Side-chain swaps in a minibinder against TabA

The target is the bacterial biofilm protein TabA.

Target sequence: MFLSDLTSWRARTPVLPQAVARALAALETRALDTLPPGRYPLDEEGMFLLIQELVTRPLADSRPEAHRDHADIQIVLAGRERFGMAAPDAALAPVDDLLATRDIAFYPTPTREWFVDLQPGQLAIFYPGDLHRPCVAVDAPAPVRKAVVKIHRRLLGL

Starting binder sequence: DKYKKNAKKSAEKMLKKYKKKVKKSGSKLKAELREMDDGILEQFEVVLVDKKTGKEEVPFSAPVNQ

Co-folded model of the target and the binder:
């Protein structure tokens, strides 16, 4: 897991995977504020961009999840979004394992769950195995616009 | 699946709002509900379709997963 933002991430390049830095650089040529919601290819096979507009939900209506084959770059563009997060825990069994079919597994609440609230321009990076609980309302349910970059593990040397 | 049902309900609520908006504005857009599932991402979408050109916008999505 890694926290950054769209304006300062370049200073952190020495500690970012090269594929993550390339993905963030590719976003600088996109009109993120005006792109219609949808799925967009990025410059490399194994990277794509999702633009989403949704309404955040109470914590109890979101579930912790992890991916095996992709890293996520989660970027708030408008509004605010709360994320629960935790490190991979081999002792925490999934409650719904869809890794083979959808590259996702859902988990019970981790015992050491951590929360972050992202404002516009802020981002969180979840690597394969990192637990994340997205779409959580900061206060009451409210509109959010976000970008999600998916980066295939082969681009990360994993 | 509770989470898929909740996502669909959320999108259906928003669909009603967009249908009202496009009717009120006299817009050439039509609001529709669409299920999107590309194997990785599963969500319900409100889609605005331009009746003349067929061009689409997706102003709202309700993800089942992220």
């Amino acid at each position: 897991m890694f926290l950054s933002d769209l304006t300062s991430w370049r200073a952190r390049t020495p500690v970012l995977p090269q594929a993550v830095a390339r993905a963030l650089a590719a976003l600088e040529t996109r009109a993120l504020d005006t792109l219609p919601p949808g799925r967009y290819p990025l410059d490399e096979e194994g990277m794509f961009l999702l633009i989403q507009e949704l309404v955040t939900r109470p914590l109890a209506d979101s579930r912790p999840e992890a991916h095996r084959d992709h890293a996520d770059i989660q970027i708030v563009l408008a509004g605010r979004e709360r994320f629960g997060m935790a490190a991979p825990d081999a002792a925490l069994a999934p409650v719904d394992d869809l890794l083979a079919t959808r590259d996702i597994a859902f988990y019970p609440t981790p015992t050491r769950e951590w929360f972050v609230d992202l404002q516009p321009g802020q981002l969180a990076i979840f690597y394969p195995g990192d637990l994340h609980r997205p779409c959580v309302a900061v206060d009451a349910p409210a509109p959010v616009r976000k970008a999600v970059v998916k980066i295939h593990r082969r681009l990360l040397g994993l | 699946d509770k989470y898929k049902k909740n996502a669909k309900k959320s999108a259906e609520k928003m669909l009603k709002k967009y249908k009202k908006k496009v009717k009120k504005s006299g817009s050439k857009l039509k609001a529709e509900l669409r299920e999107m599932d590309d194997g990785i991402l599963e969500q319900f979408e409100v889609v605005l379709v331009d009746k003349k050109t067929g061009k689409e916008e997706v102003p709202f999505s309700a993800p089942v997963n992220q």

All structures and outcomes here are computed, so each verdict comes from a predicted complex rather than an assay.

What does N65H do in the binder's C-terminal loop?

Prediction: The mutant ranks lower than the starting design, which remains the parent sequence. Asn65 rests against the target's Ile104 and Phe106, whereas the histidine version cannot be placed reliably. The ring may be too bulky for this spot.

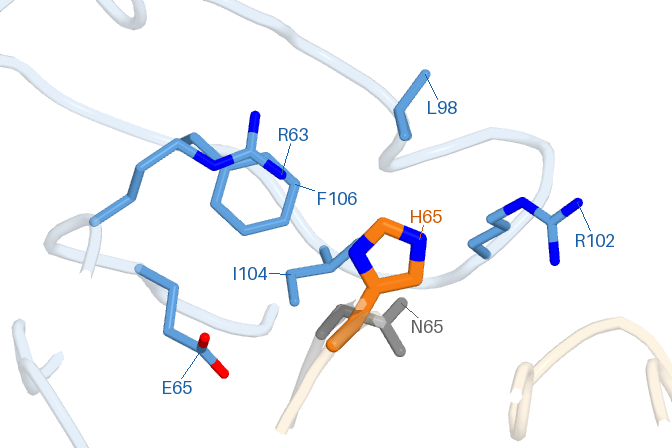
N65H, with the old side chain in gray, the new one in orange and target residues, including Ile104 and Phe106, in blue. Here and below, any dashes link polar atoms that lie close in one sampled model; a bond that most other predictions lack is treated as absent in the text.

How does P59V, in the binder's third strand, fare?

Prediction: It is computed to be favorable, and Val59 joins the parent sequence. Proline and valine both only graze the target's Glu53, so the contacts do not explain the gain. Valine generally suits a β-strand better than proline, which may help.

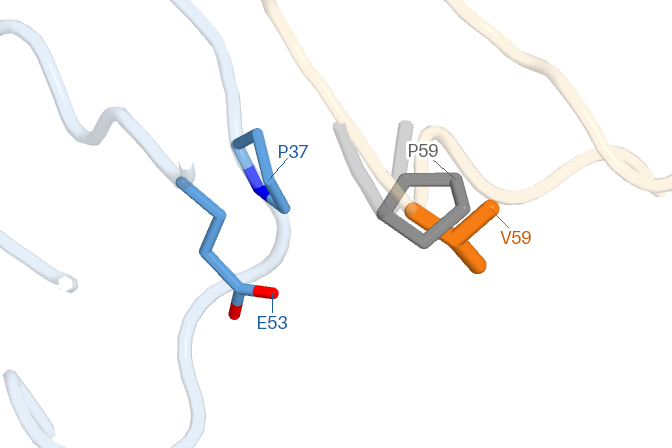
P59V beside target residues Pro37 and Glu53.

What happens with D1P, at the binder's N-terminus?

Prediction: This swap is predicted to impair binding and is dropped. Asp1 makes only glancing contact with the target's Arg63, yet the proline mutant has no dependable placement. So faint a contact offers little explanation.

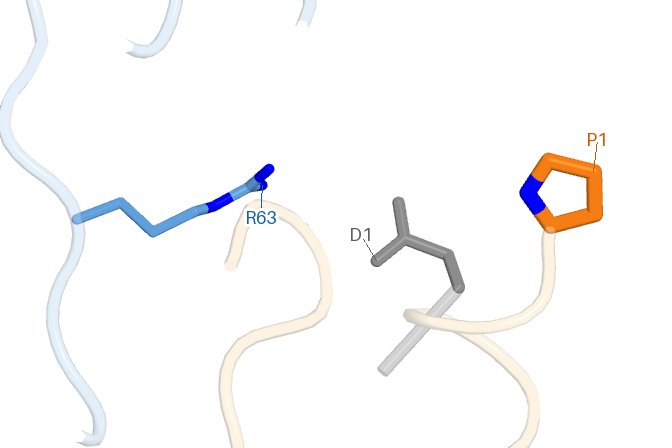
D1P near the target's Arg63.

What is the effect of D37M in the binder's first strand?

Prediction: The mutant ranks far lower, so Asp37 stays. Aspartate forms a salt bridge with the target's Arg102, and with methionine the arrangement of the complex becomes uncertain. A neutral side chain cannot pair with arginine's charge, which probably accounts for the loss.

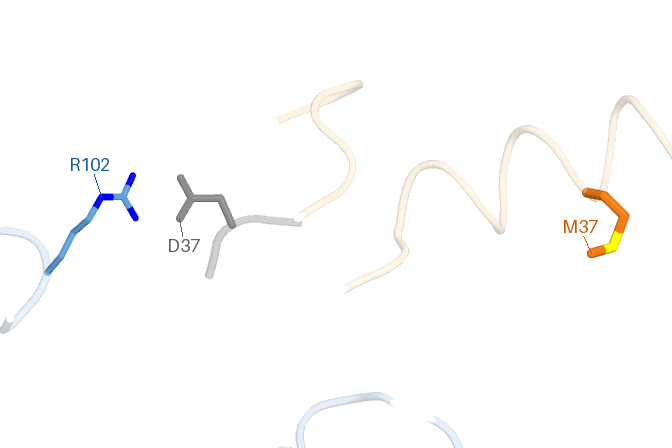
D37M laid onto the parent sequence's pose, with the target's Arg102.

How does the design respond to V64S in its C-terminal loop?

Prediction: The swap is computed to be unfavorable and is set aside. Val64 only brushes the target's Arg63, and no trustworthy pose emerges with serine. The contacts leave the cause open, though branched valine may help restrain the loop.

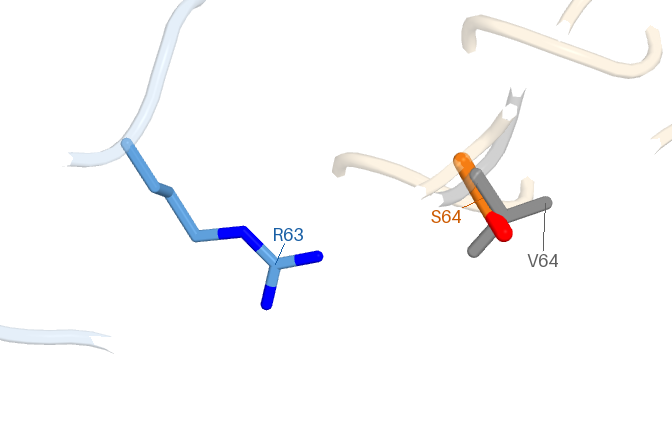
V64S next to the target's Arg63.

What follows from S61K in the binder's third strand?

Prediction: The modelled interaction gets much weaker, and Ser61 is retained. Serine pairs backbone to backbone with the target's Glu53 and also hydrogen-bonds to that backbone through its side chain. The lysine mutant finds no clear placement, perhaps because a long, positively charged side chain disturbs this pairing.

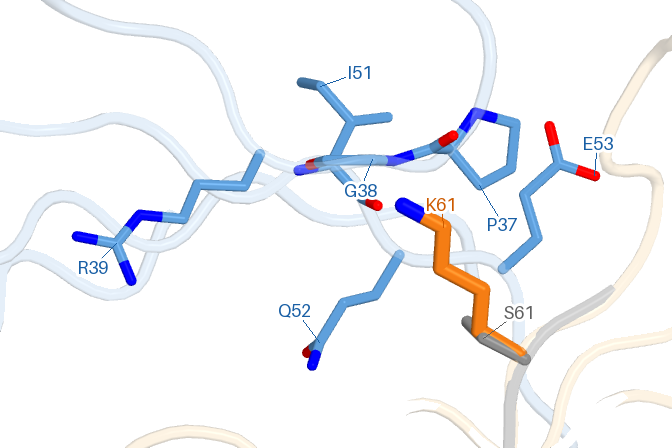
S61K laid onto the parent sequence's pose, near target residues Pro37, Arg39, Gln52 and Glu53.

What does F60R do in the same strand?

Prediction: The rank is about the same, and the parent sequence keeps Phe60. Its ring lies against the target's Glu53, Leu54 and Val55, while arginine holds only Glu53 but adds a salt bridge to it. Elsewhere, binder Asn6 gains a hydrogen bond to target Asp61, binder Met14 meets target Val55, and binder Glu42 loses its salt bridge to target Arg102. These changes seem to cancel.

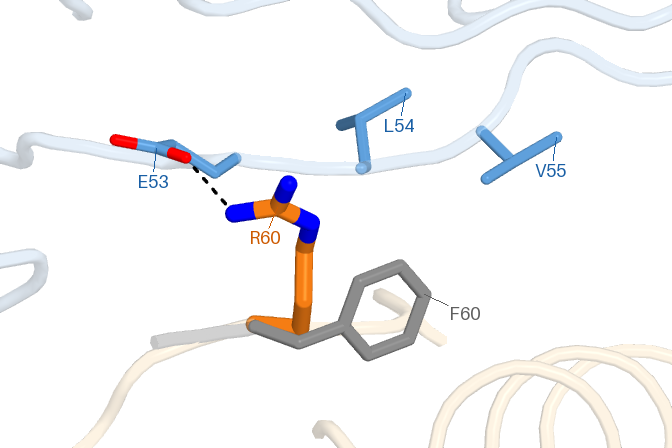
F60R with target residues Glu53, Leu54 and Val55.

How does I40F, in the loop after the binder's first strand, turn out?

Prediction: It is computed to be roughly neutral and is not carried forward. Ile40 contacts the target's Phe48, and phenylalanine reaches His70, Asp103 and Lys150 as well. There appears to be room for a ring, but covering polar and charged groups with it may bring little benefit.

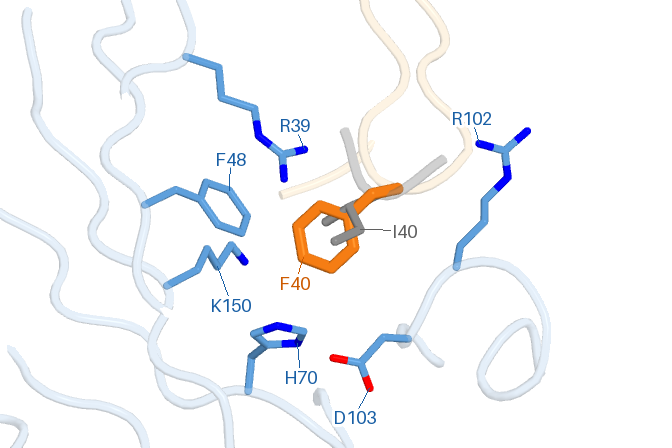
I40F among target residues Phe48, His70, Asp103 and Lys150.

What happens with Q66I, at the binder's C-terminus?

Prediction: The modelled interaction gets weaker, so Gln66 stays. Glutamine's side chain hydrogen-bonds to the target's Gln52, Gln74 and Lys146, and its backbone to His67 and Lys150. Isoleucine preserves only the packing against target Pro134 and Cys135, suggesting that this site needs a polar partner.

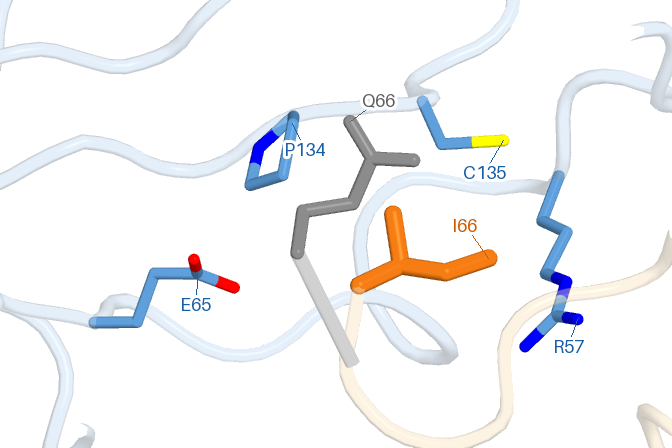
Q66I with the old binder laid onto the new pose, near target residues Pro134 and Cys135.

What is the effect of P63W in the binder's third strand?

Prediction: It is predicted to impair binding severely and is discarded. Pro63 sits against the target's Leu54, while the tryptophan mutant cannot be positioned with confidence. The large indole may not fit, and proline's hold on the backbone may also be missed.

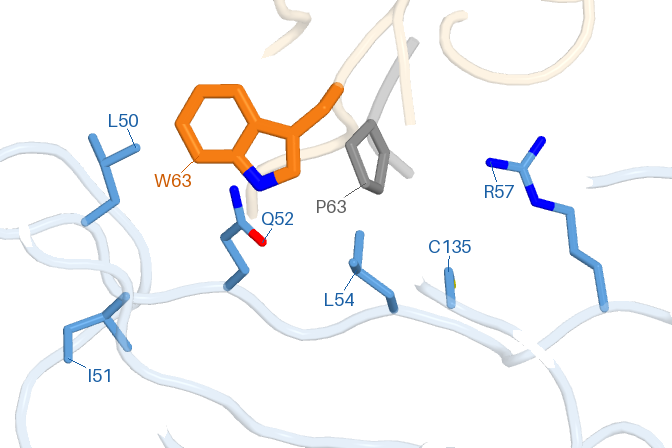
P63W near target residues Gln52, Leu54 and Arg57.

How does V58A, earlier in that strand, fare?

Prediction: The mutant ranks far higher and becomes the parent sequence, now carrying Ala58 and Val59. Both valine and alanine touch the target's Pro37, and binder Ser61 gains packing against target Gln52. The smaller side chain plausibly lets the strand settle more snugly.

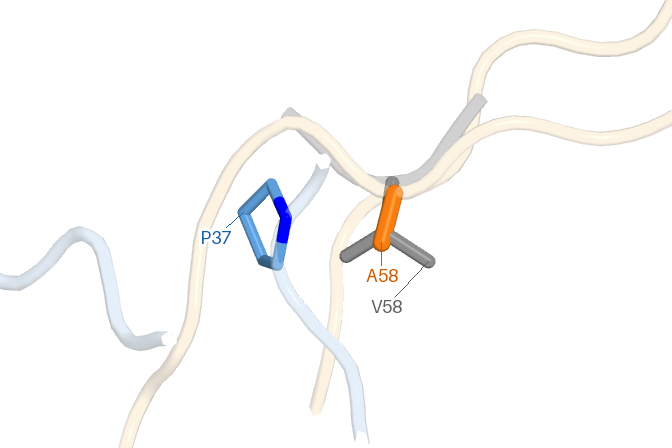
V58A beside the target's Pro37.

What does Q66M do at the binder's C-terminus?

Prediction: This swap is computed to be strongly unfavorable and is not kept. Methionine lies against the target's Pro134 and Lys146 and makes backbone hydrogen bonds to His67 and Lys150, while binder Glu42 gains packing with target Arg102. However, glutamine's bonds to target Gln52, Gln74 and Lys146 disappear, along with its Cys135 contact. As with isoleucine, nonpolar bulk seems a poor substitute for the amide.

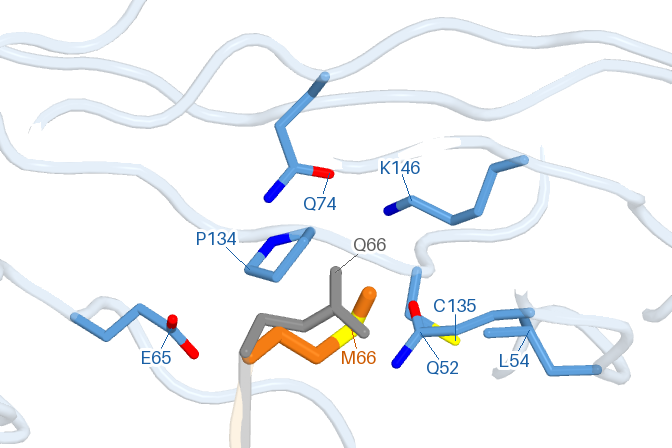
Q66M among target residues Gln52, Gln74, Pro134 and Lys146.

What comes of K5R in the binder's first helix?

Prediction: The modelled interaction is essentially unchanged, and Lys5 remains. Neither side chain has a lasting contact with the target, and both are positive, which is consistent with a neutral result.

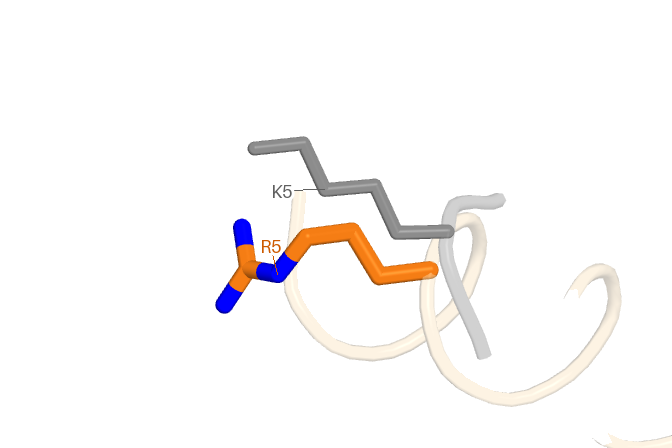
K5R, with no target residue close enough to be drawn.

How does the design respond to S61Q in its third strand?

Prediction: The mutant ranks about level with the parent sequence, which is kept. Glutamine preserves both hydrogen bonds to the backbone of target Glu53. Its packing shifts from target Gln52 to Pro37, which binder Ala58 stops touching. Since this longer, neutral residue is tolerated, lysine's trouble may owe more to charge than to size.

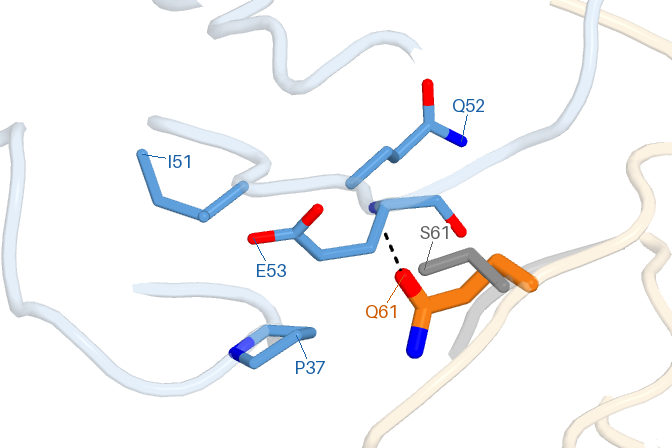
S61Q with target residues Pro37, Gln52 and Glu53.

What happens with I40V, in the loop between the binder's first two strands?

Prediction: It ranks lower and is left behind. In the current parent sequence, Ile40 only skims the target's His70 and Arg102, and valine retains just the faint Arg102 contact. Binder Gln66 gains a backbone hydrogen bond to target His67, apparently without compensating. Valine may be too short to reach this surface.

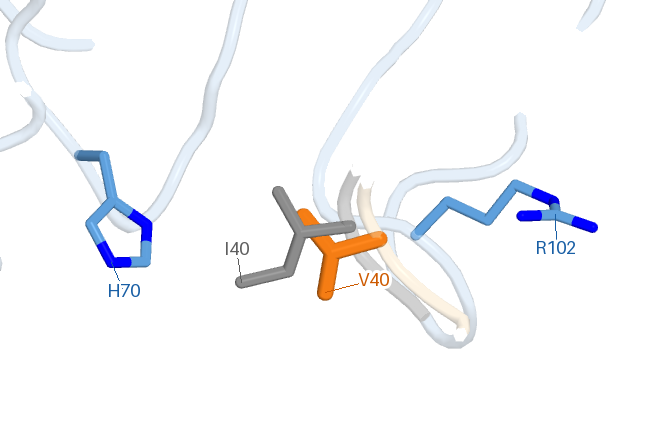
I40V near target residues His70 and Arg102.

What do I40L in that loop and A62S in the binder's third strand do together?

Prediction: The pair is predicted to improve binding, and both swaps enter the parent sequence. Leu40 settles against the target's Phe48 and His70, where isoleucine had only light contacts. Ser62 hydrogen-bonds to target Arg57, whereas Ala62 had no steady partner. Binder Tyr3 also gains contact with target Asp61, while binder Glu42 loses its salt bridge to target Arg102. Better nonpolar fit, the new hydroxyl or both could be responsible, as neither swap is tested alone.

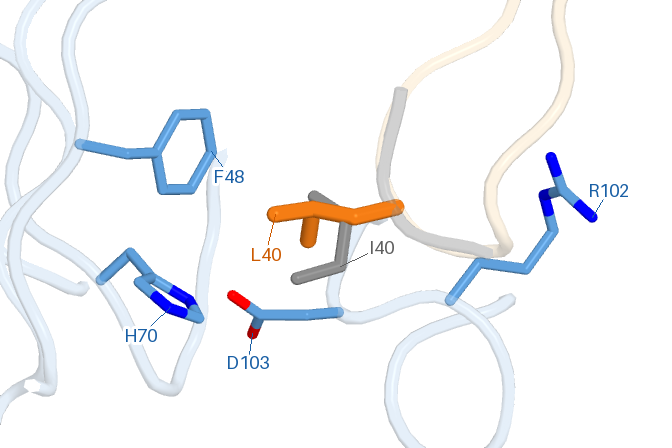
I40L with target residues Phe48, His70, Arg102 and Asp103.

How does N65I, in the binder's C-terminal loop, turn out?

Prediction: The modelled interaction gets far weaker, so Asn65 stays. Isoleucine keeps the contacts with target Ile104 and Phe106 and adds Arg102, which also gains a backbone hydrogen bond from binder Gly39 and a salt bridge from binder Glu42. But binder Gln66 loses its hydrogen bonds to target Glu65 and Gln74, and binder Tyr3 leaves target Asp61. Unsettling the neighboring glutamine may cost more than the new contacts return.

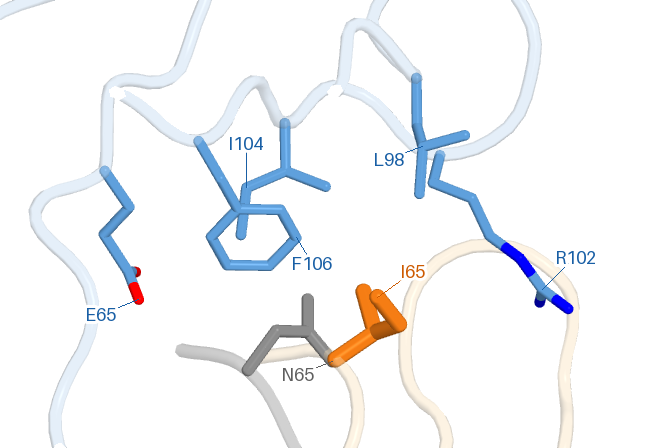
N65I beside target residues Arg102, Ile104 and Phe106.

What is the effect of Y3V in the binder's first helix?

Prediction: It is computed to be unfavorable, and Tyr3 is retained. Tyrosine spans the target's Asp61 and Arg63, while valine reaches only Arg63. The ring's greater reach probably matters here.

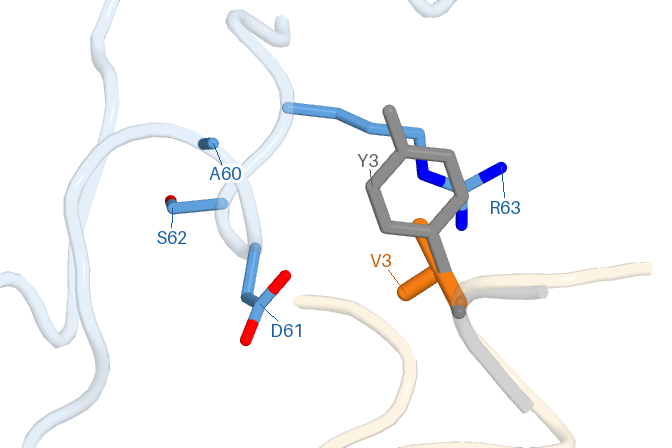
Y3V near target residues Asp61 and Arg63.

The best design overall carries I40L, V58A, P59V and A62S. It ranks far higher than the starting design, and its interface is predicted with confidence.

Final binder sequence: DKYKKNAKKSAEKMLKKYKKKVKKSGSKLKAELREMDDGLLEQFEVVLVDKKTGKEEAVFSSPVNQ

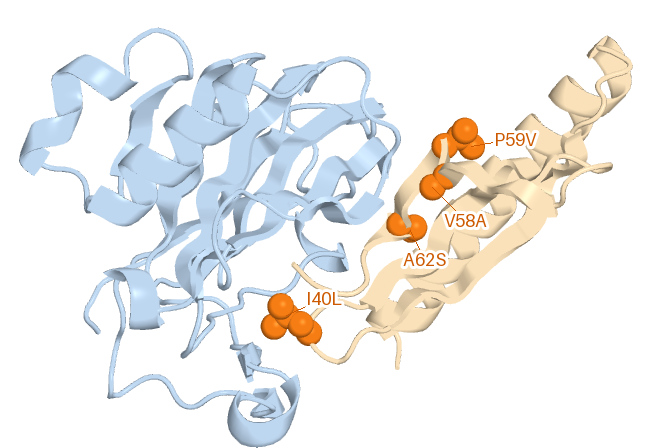
The whole final complex, with the target in pale blue, the binder in pale orange and the side chains that differ from the start as orange spheres.

Against TabA, the predictions favor a binder strand that pairs with the backbone of target Glu53. Along that strand they prefer small alanine at 58, valine over proline at 59, and proline over tryptophan at 63. Position 61 accepts neutral, polar serine or glutamine but not lysine, and position 60 does about equally well with phenylalanine's packing or arginine's salt bridge.

At the binder's C-terminus, they favor Gln66, whose amide bonds to target Gln52, Gln74 and Lys146, preceded by Val64 and Asn65. The nonpolar replacements tried at 65 and 66 are best avoided, as are histidine at 65 and serine at 64.

Elsewhere on the binder, the predictions favor an acidic residue at 37 facing target Arg102, tyrosine's broad ring at 3, and aspartate over proline at 1. Leu40 against target Phe48 and His70 and Ser62 bonded to target Arg57 are favored as a pair, while shortening position 40 to valine is not. Extra contacts alone are no guide to rank, so the favored designs add them while keeping the strand pairing and the Gln66 side-chain hydrogen bonds intact.